# A nanobody against a Parcubacteria ABM domain

The chemical problem here is to cover a helical surface that mixes greasy and polar side chains. The target, an ABM domain-containing protein from the Parcubacteria group, presents L73, Y79 and P80 among R66, E69, K72 and S76, so a binder must bury carbon without stranding charges or hydroxyls. All structures and binding effects below are computed, and none has been tested experimentally.

Target sequence: MIHKLAQFTVREGKLDSAESAIRAFVSAVKASEPDTVIYAAFKKPDGYSFVHIMSFRDEEAERRHRLSEHAKLFTSALYPLCVEPPSFVDLALIGSNTDSIV

Starting nanobody: QVQLVESGGGLVQPGGSLRLSCAASGFTFSDYLMSWVRQAPGEGFEWVSSITKSGLTADGDSAKGRFTTSRDDAKNTLYLQMSNLQPEDTGVYYCATIDDDDDGWYFTSWGQGTQVTVSS

Backbone model:
Amino acid sequence: MIHKLAQFTVREGKLDSAESAIRAFVSAVKASEPDTVIYAAFKKPDGYSFVHIMSFRDEEAERRHRLSEHAKLFTSALYPLCVEPPSFVDLALIGSNTDSIV
Amino acid sequence: QVQLVESGGGLVQPGGSLRLSCAASGFTFSDYLMSWVRQAPGEGFEWVSSITKSGLTADGDSAKGRFTTSRDDAKNTLYLQMSNLQPEDTGVYYCATIDDDDDGWYFTSWGQGTQVTVSS
Repeated sequence: MIHKLAQFTVREGKLDSAESAIRAFVSAVKASEPDTVIYAAFKKPDGYSFVHIMSFRDEEAERRHRLSEHAKLFTSALYPLCVEPPSFVDLALIGSNTDSIV
Repeated sequence: QVQLVESGGGLVQPGGSLRLSCAASGFTFSDYLMSWVRQAPGEGFEWVSSITKSGLTADGDSAKGRFTTSRDDAKNTLYLQMSNLQPEDTGVYYCATIDDDDDGWYFTSWGQGTQVTVSS
């Protein structure tokens, strides 16, 4: 299982476009990526910073996600709206109250 | 080596139409996602639309219902058909691609742009 965190901040005046792109992308992941066990998109209290938490069944699932056409569409729509490049961090699972990500 | 050359801009009245072209060379055009991006005077860039190598499109809010993005891989050309143009569509229109960079998160190549002016 591969776990990742992505963080980014959207430029002033671009929130509606960013949230629309995020919703469309999450819907595409739900419809097309059965081996992406978790994709959860969150907005921080400041209203324009975002956290995405992801869990992939294996490295091949992560590659299919990253190389998918819907991920490339999302990248092309979102990254022009960000203050600075999104950051990505690999996570190690310590524990979970659900078996789905174990 | 990568070259992107936009054309087809001009002066048009409100409600008018234009077709923009982007001639691409120096890379395998058919393998790349292509995008249209615009910039109004004194403003930041605005994403207009993207098209994947398979022809799947996504449109920004400004483009929905009025603009159509297409590609002709045999001619290495990206197109933007614009209809019902309004003064707020005035700006320089660029074609761009985001592939072939290690980061893969920003546009790595773009053209010099073509001016679109919508004025009565």

Numbering is sequential along each chain, with no antibody scheme applied. Replacements are always in the binder, and each variant is made from the best design so far, called the reference.

## The target helix around E69 and L73

S54Y/W105D has a large predicted cost for complex formation. In the reference, CDR2's S54 hydrogen-bonds to target E69 through backbone and side chain, while CDR3's W105 lies against target Y79 and P85. The variant has no reliable pose, but crowding a small polar site and trading an aromatic surface for a charge could both hurt.

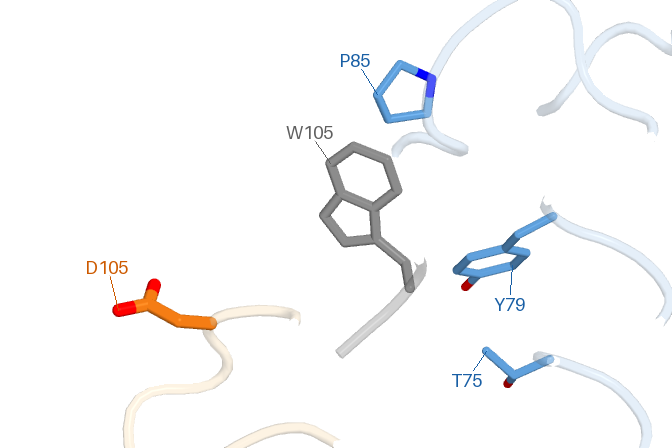
W105D laid onto the earlier pose near target T75, Y79 and P85, with the old side chain gray, the new one orange and target residues blue. Only one of the repeated predictions is pictured each time, with dashes for its possible hydrogen bonds; only those that persist from model to model count as bonds in the text.

K53V/I98H, compared with the reference, is predicted to reduce affinity sharply. CDR2's K53 only grazes target E69, whereas CDR3's I98 rests on target T75 and S76. No convincing complex forms in the model. A polar imidazole may fit poorly where isoleucine sat, though the lost positive charge could also matter.

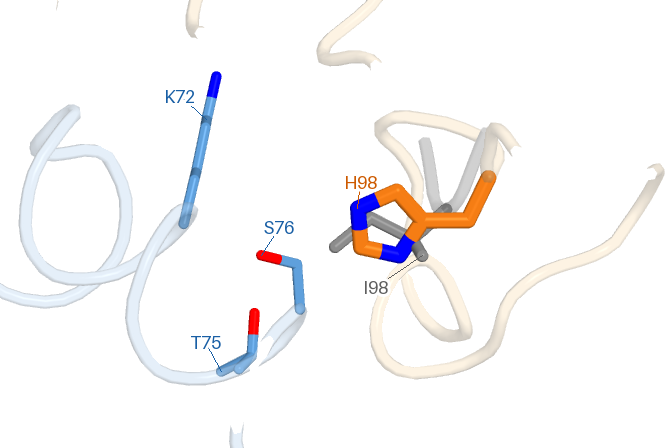
I98H beside target K72, T75 and S76.

In the computational screen, S54K/A58S weakens binding greatly. Lysine might seem a natural partner for target E69, but it is much longer than the serine bonded there. CDR2's A58 meanwhile gains a hydroxyl where it touched hydrophobic target L73. With the pose uncertain, either could be responsible.

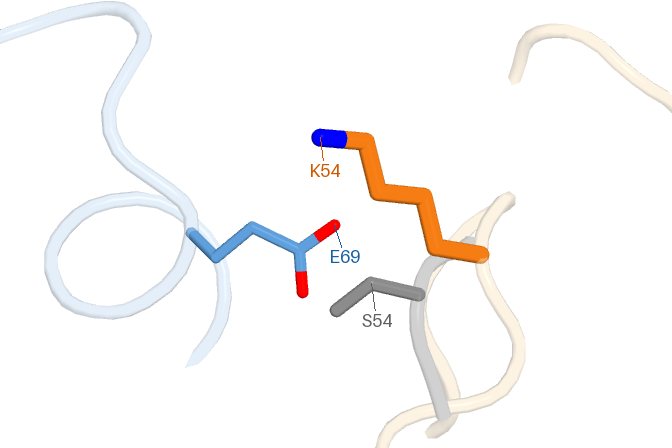
S54K beside target E69.

The predicted outcome of L33V/L56V is a large loss of binding. CDR1's L33 covers target K72 and L73, and CDR2's L56 also meets L73. Valine stays hydrophobic but is shorter and branches nearer the backbone, so it may fail to reach. The model finds no dependable placement.

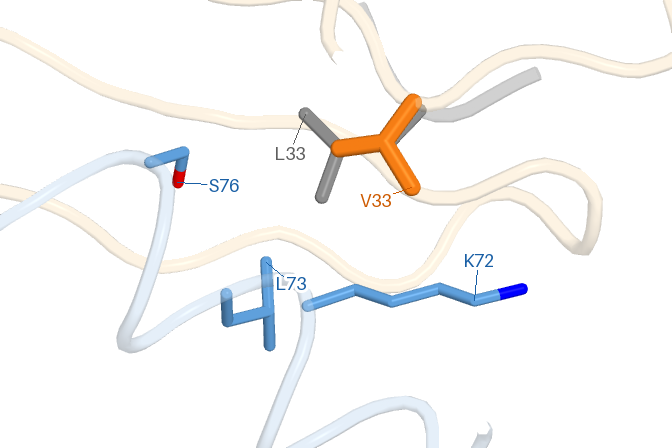
L33V near target K72, L73 and S76.

## CDR3 at R66, and CDR2 on the helix

The binder with D102G/D103K/W105L is predicted to outbind the reference, and takes its place. Neither aspartate had a steady contact. Now the backbone of binder G102 hydrogen-bonds to target R66, and K103 brushes the same arginine. Binder L105 sits on target A71, K72 and T75, away from the tryptophan's old partners. The unchanged binder D100 gains a salt bridge to R66 and contact with target L67. A more flexible, less acidic loop seems to settle differently, though no single replacement can take the credit.

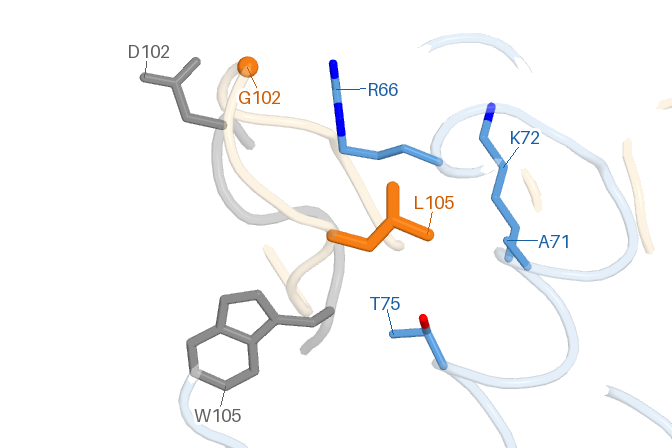
W105L and D102G near target R66, A71, K72 and T75, with the old binder laid onto the new pose.

S50R/S54T/G102P on the target: probable severe impairment, with no trustworthy pose. Arginine replaces the small CDR2 serine bonded to target S76, and threonine adds a methyl beside target E69. Proline restricts the backbone that bonded to target R66 and removes its amide hydrogen.

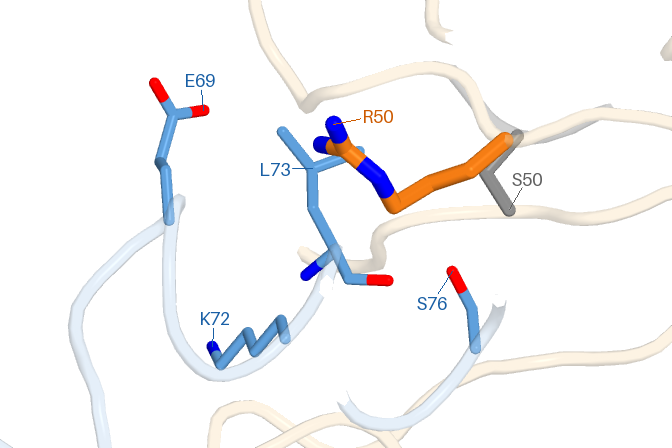
S50R laid onto the earlier pose near target E69, K72, L73 and S76.

T52I/G102A/G104D brings a large predicted loss in complex formation. CDR2's T52 both hydrogen-bonds to target E69 and touches L73, and isoleucine can only do the second job. The two glycines near target R66 also gain side chains, which may stiffen the loop. The model cannot place this variant confidently.

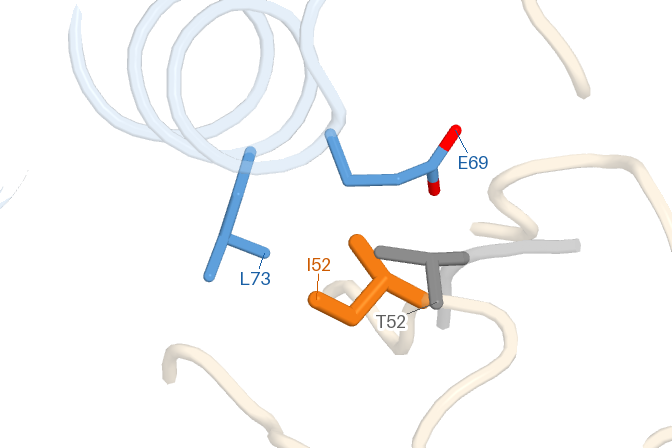
T52I beside target E69 and L73.

## The strand residues K4, F88 and D90

F29L/G104W, compared with the reference, is predicted to reduce affinity. Binder G104 only skimmed target R66, while the tryptophan reaches target F88. Binder K103 gains a backbone bond to R66 and a salt bridge to target D90. However, CDR2 loses the S54 backbone bond to target E69 and the L56 contact with L73. CDR1 position 29 has no steady target contact either way, so any effect there is probably indirect.

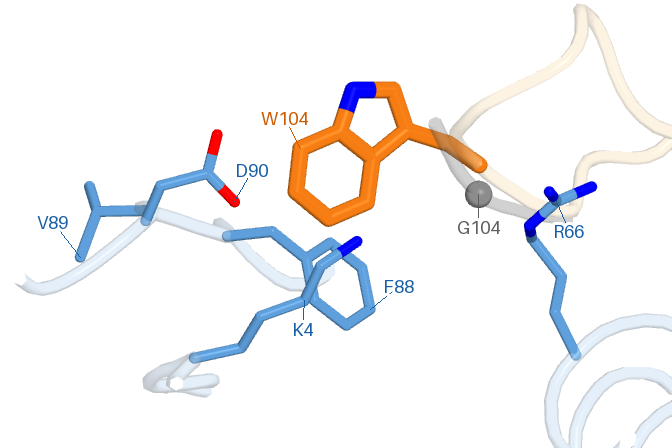
G104W near target K4, R66, F88 and D90.

In the screen, G102E/G104F/L105W is predicted to weaken binding. Binder F104 lies on target R66 and F88, and W105 on T75 and F88, giving up A71 and K72. Binder E102 loses glycine's backbone bond to R66, and D100 loses its salt bridge. The added aromatic contact apparently fails to repay the lost polar pairing.

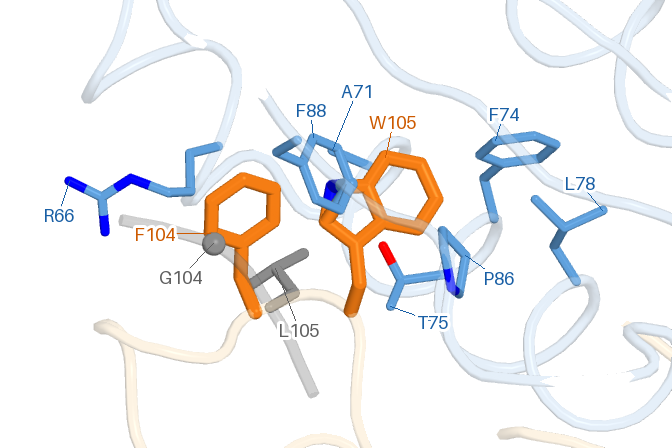
L105W and G104F near target R66, A71, T75 and F88.

The predicted outcome of K53S/G104W is a gain in binding, making this the reference. Binder S53 grazes target E69, as lysine did. W104 settles against target K4 and F88, while binder K103 forms backbone bonds to K4 and R66 and a salt bridge to D90. Unlike with F29L/G104W, the CDR2 contacts survive. The indole plausibly extends the interface onto the strands, but its value seems to depend on the accompanying replacement.

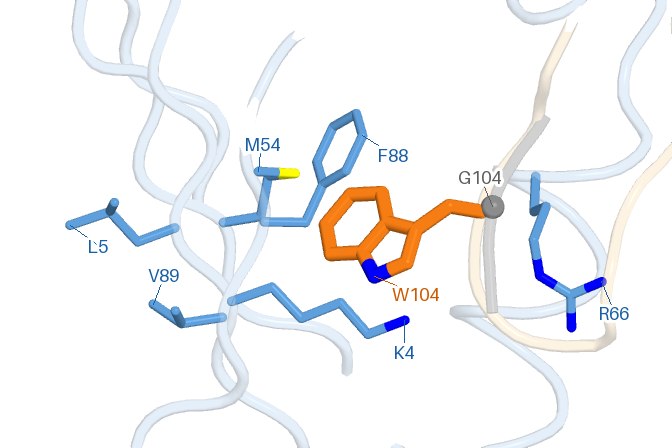
G104W near target K4, M54, R66 and F88.

## Around S76 and the flanking helical surface

The binder with D101N/T108G is expected to outbind the reference and is carried forward. Neither CDR3 position has a steady target contact before or after. Elsewhere, binder S35 gains a hydrogen bond to target S76 and I98 reaches target K72, while W47 leaves target P80 and K103 loses its bond to R66. The loop may be reseating, but these contacts do not clearly explain the gain.

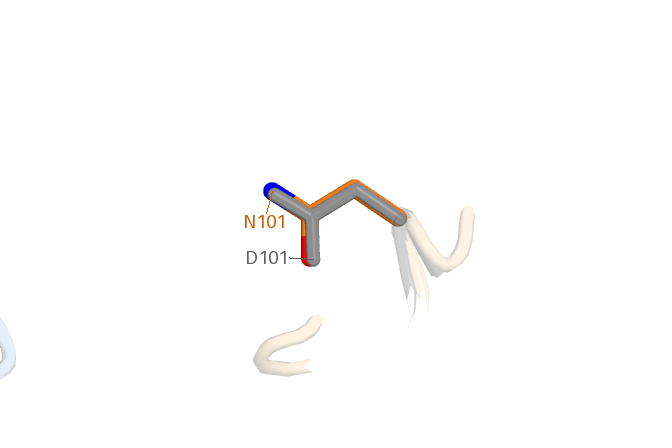
D101N, with no target residue close enough to be drawn.

L33R/S50Y on the target: probable major impairment, and no reliable pose. Arginine puts a positive charge where leucine covered target K72 and L73. Tyrosine keeps a hydroxyl, but probably holds it too far out to reproduce serine's bond to target S76.

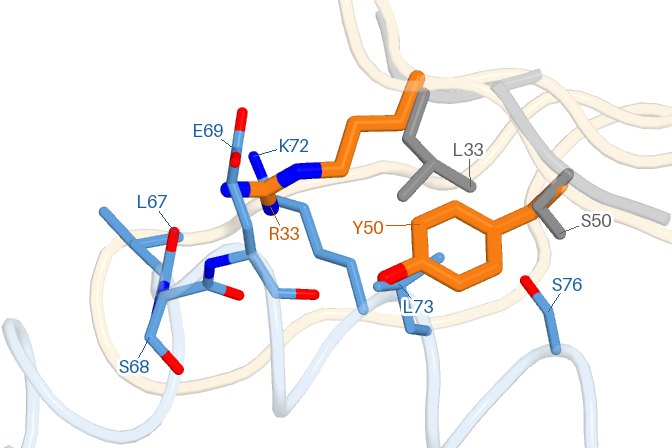
L33R and S50Y laid onto the earlier pose near target E69, K72, L73 and S76.

I98L/D99E makes no real predicted difference to complex formation, so the reference stays. Binder L98 keeps target K72 and T75 but loses S76, and position 99 still has no steady contact. The binder's S35 bond to S76 and L105 contact with target A71 disappear, while W47 regains target P80 and L56 regains L73. These trades appear to cancel.

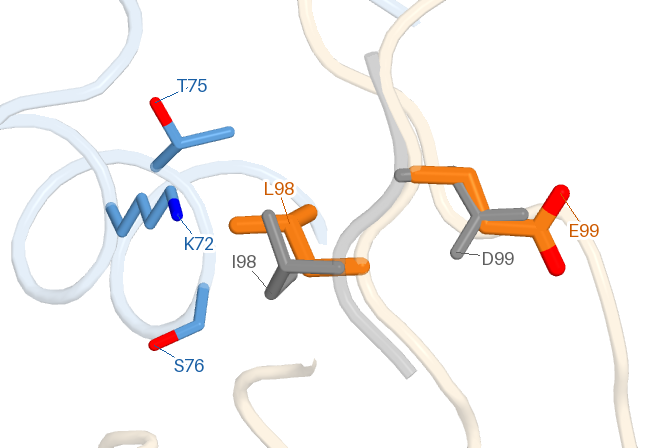
I98L and D99E with target K72, T75 and S76.

S35R/S54F, compared with the reference, is predicted to cut affinity drastically. Both serines make hydrogen bonds, CDR1's S35 to target S76 and S54 to target E69. Arginine probably needs more room than is available, and phenylalanine's ring cannot replace a hydroxyl. The binding mode becomes uncertain.

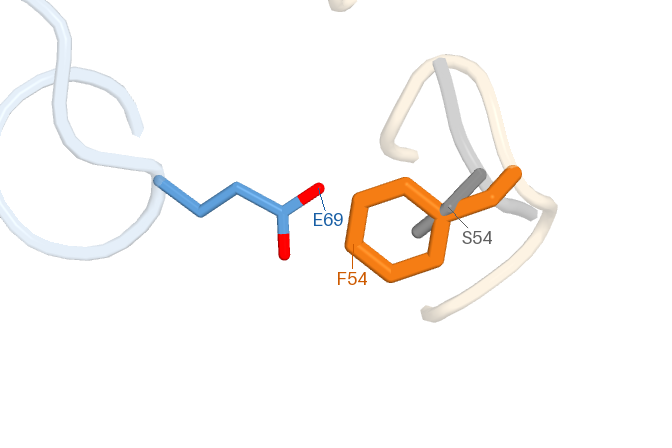
S54F laid onto the earlier pose beside target E69.

In the computational screen, T52H/D100S/G102A weakens binding heavily and leaves no credible pose. Histidine changes the size and bonding geometry at target E69 and L73. Serine removes the charge paired with target R66, and alanine constrains the backbone bonded to that arginine. Both the CDR2 and CDR3 footholds may suffer.

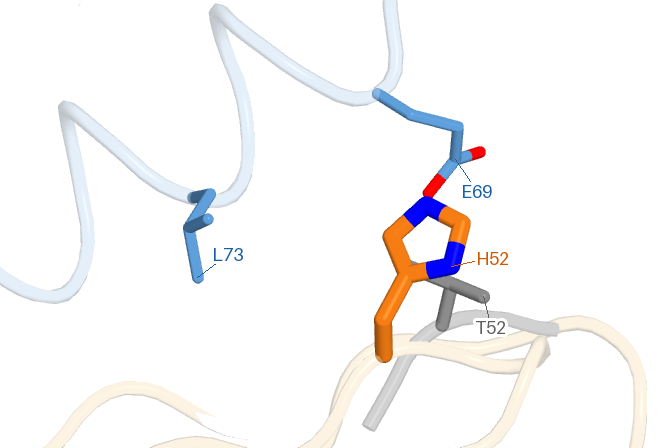
T52H beside target E69 and L73.

The predicted outcome of G102V/F107L is a large loss of binding. Binder V102 touches target R66 and T75 but loses the backbone bond, and D100's salt bridge goes too. CDR3's F107 spanned target S76, Y79 and P80, whereas leucine makes no steady contact. Binder S35 also lets go of S76. Valine may distort the loop while the smaller leucine leaves the helix uncovered.

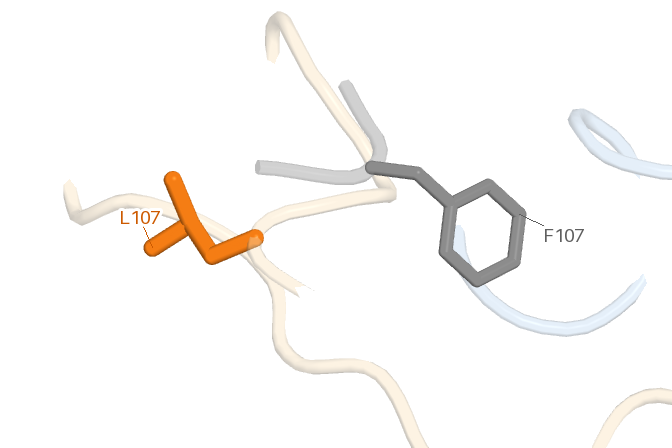
F107L with the old binder laid onto the new pose and no target residue close enough to be drawn.

## The whole interface

The best design carries K53S/D101N/D102G/D103K/G104W/W105L/T108G. It is predicted to bind far better than the start, with a confidently modeled interface.

Final nanobody: QVQLVESGGGLVQPGGSLRLSCAASGFTFSDYLMSWVRQAPGEGFEWVSSITSSGLTADGDSAKGRFTTSRDDAKNTLYLQMSNLQPEDTGVYYCATIDDNGKWLYFGSWGQGTQVTVSS

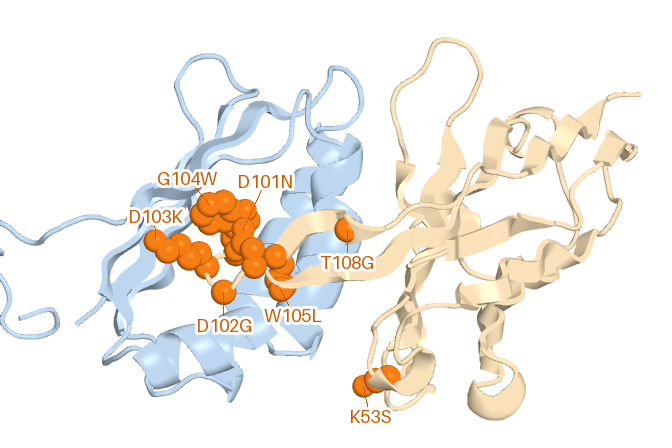
The final complex, with the target pale blue, the binder pale orange and side chains that differ from the start as orange spheres.

Since replacements always come in groups, individual preferences are inferences. On the helix, the predictions favor small hydroxyl side chains: binder T52 and S54 for target E69, and S35 and S50 for target S76. They favor aliphatic cover of target A71, K72, L73 and T75 by binder L33, A58, L105 and isoleucine or leucine at 98. Binder F107 supplies an aromatic face for target Y79 and P80, while framework V37, F45 and W47 cover the nearby surface.

In CDR3, the predictions favor an acid at 100 and glycine at 102 for target R66, lysine at 103 for target D90, and tryptophan at 104 for target F88, provided CDR2 stays seated. They argue against enlarging the hydrogen-bonding serines and threonine, shortening or charging L33, shrinking F107, or gaining hydrophobic contact at the expense of the pairing with R66.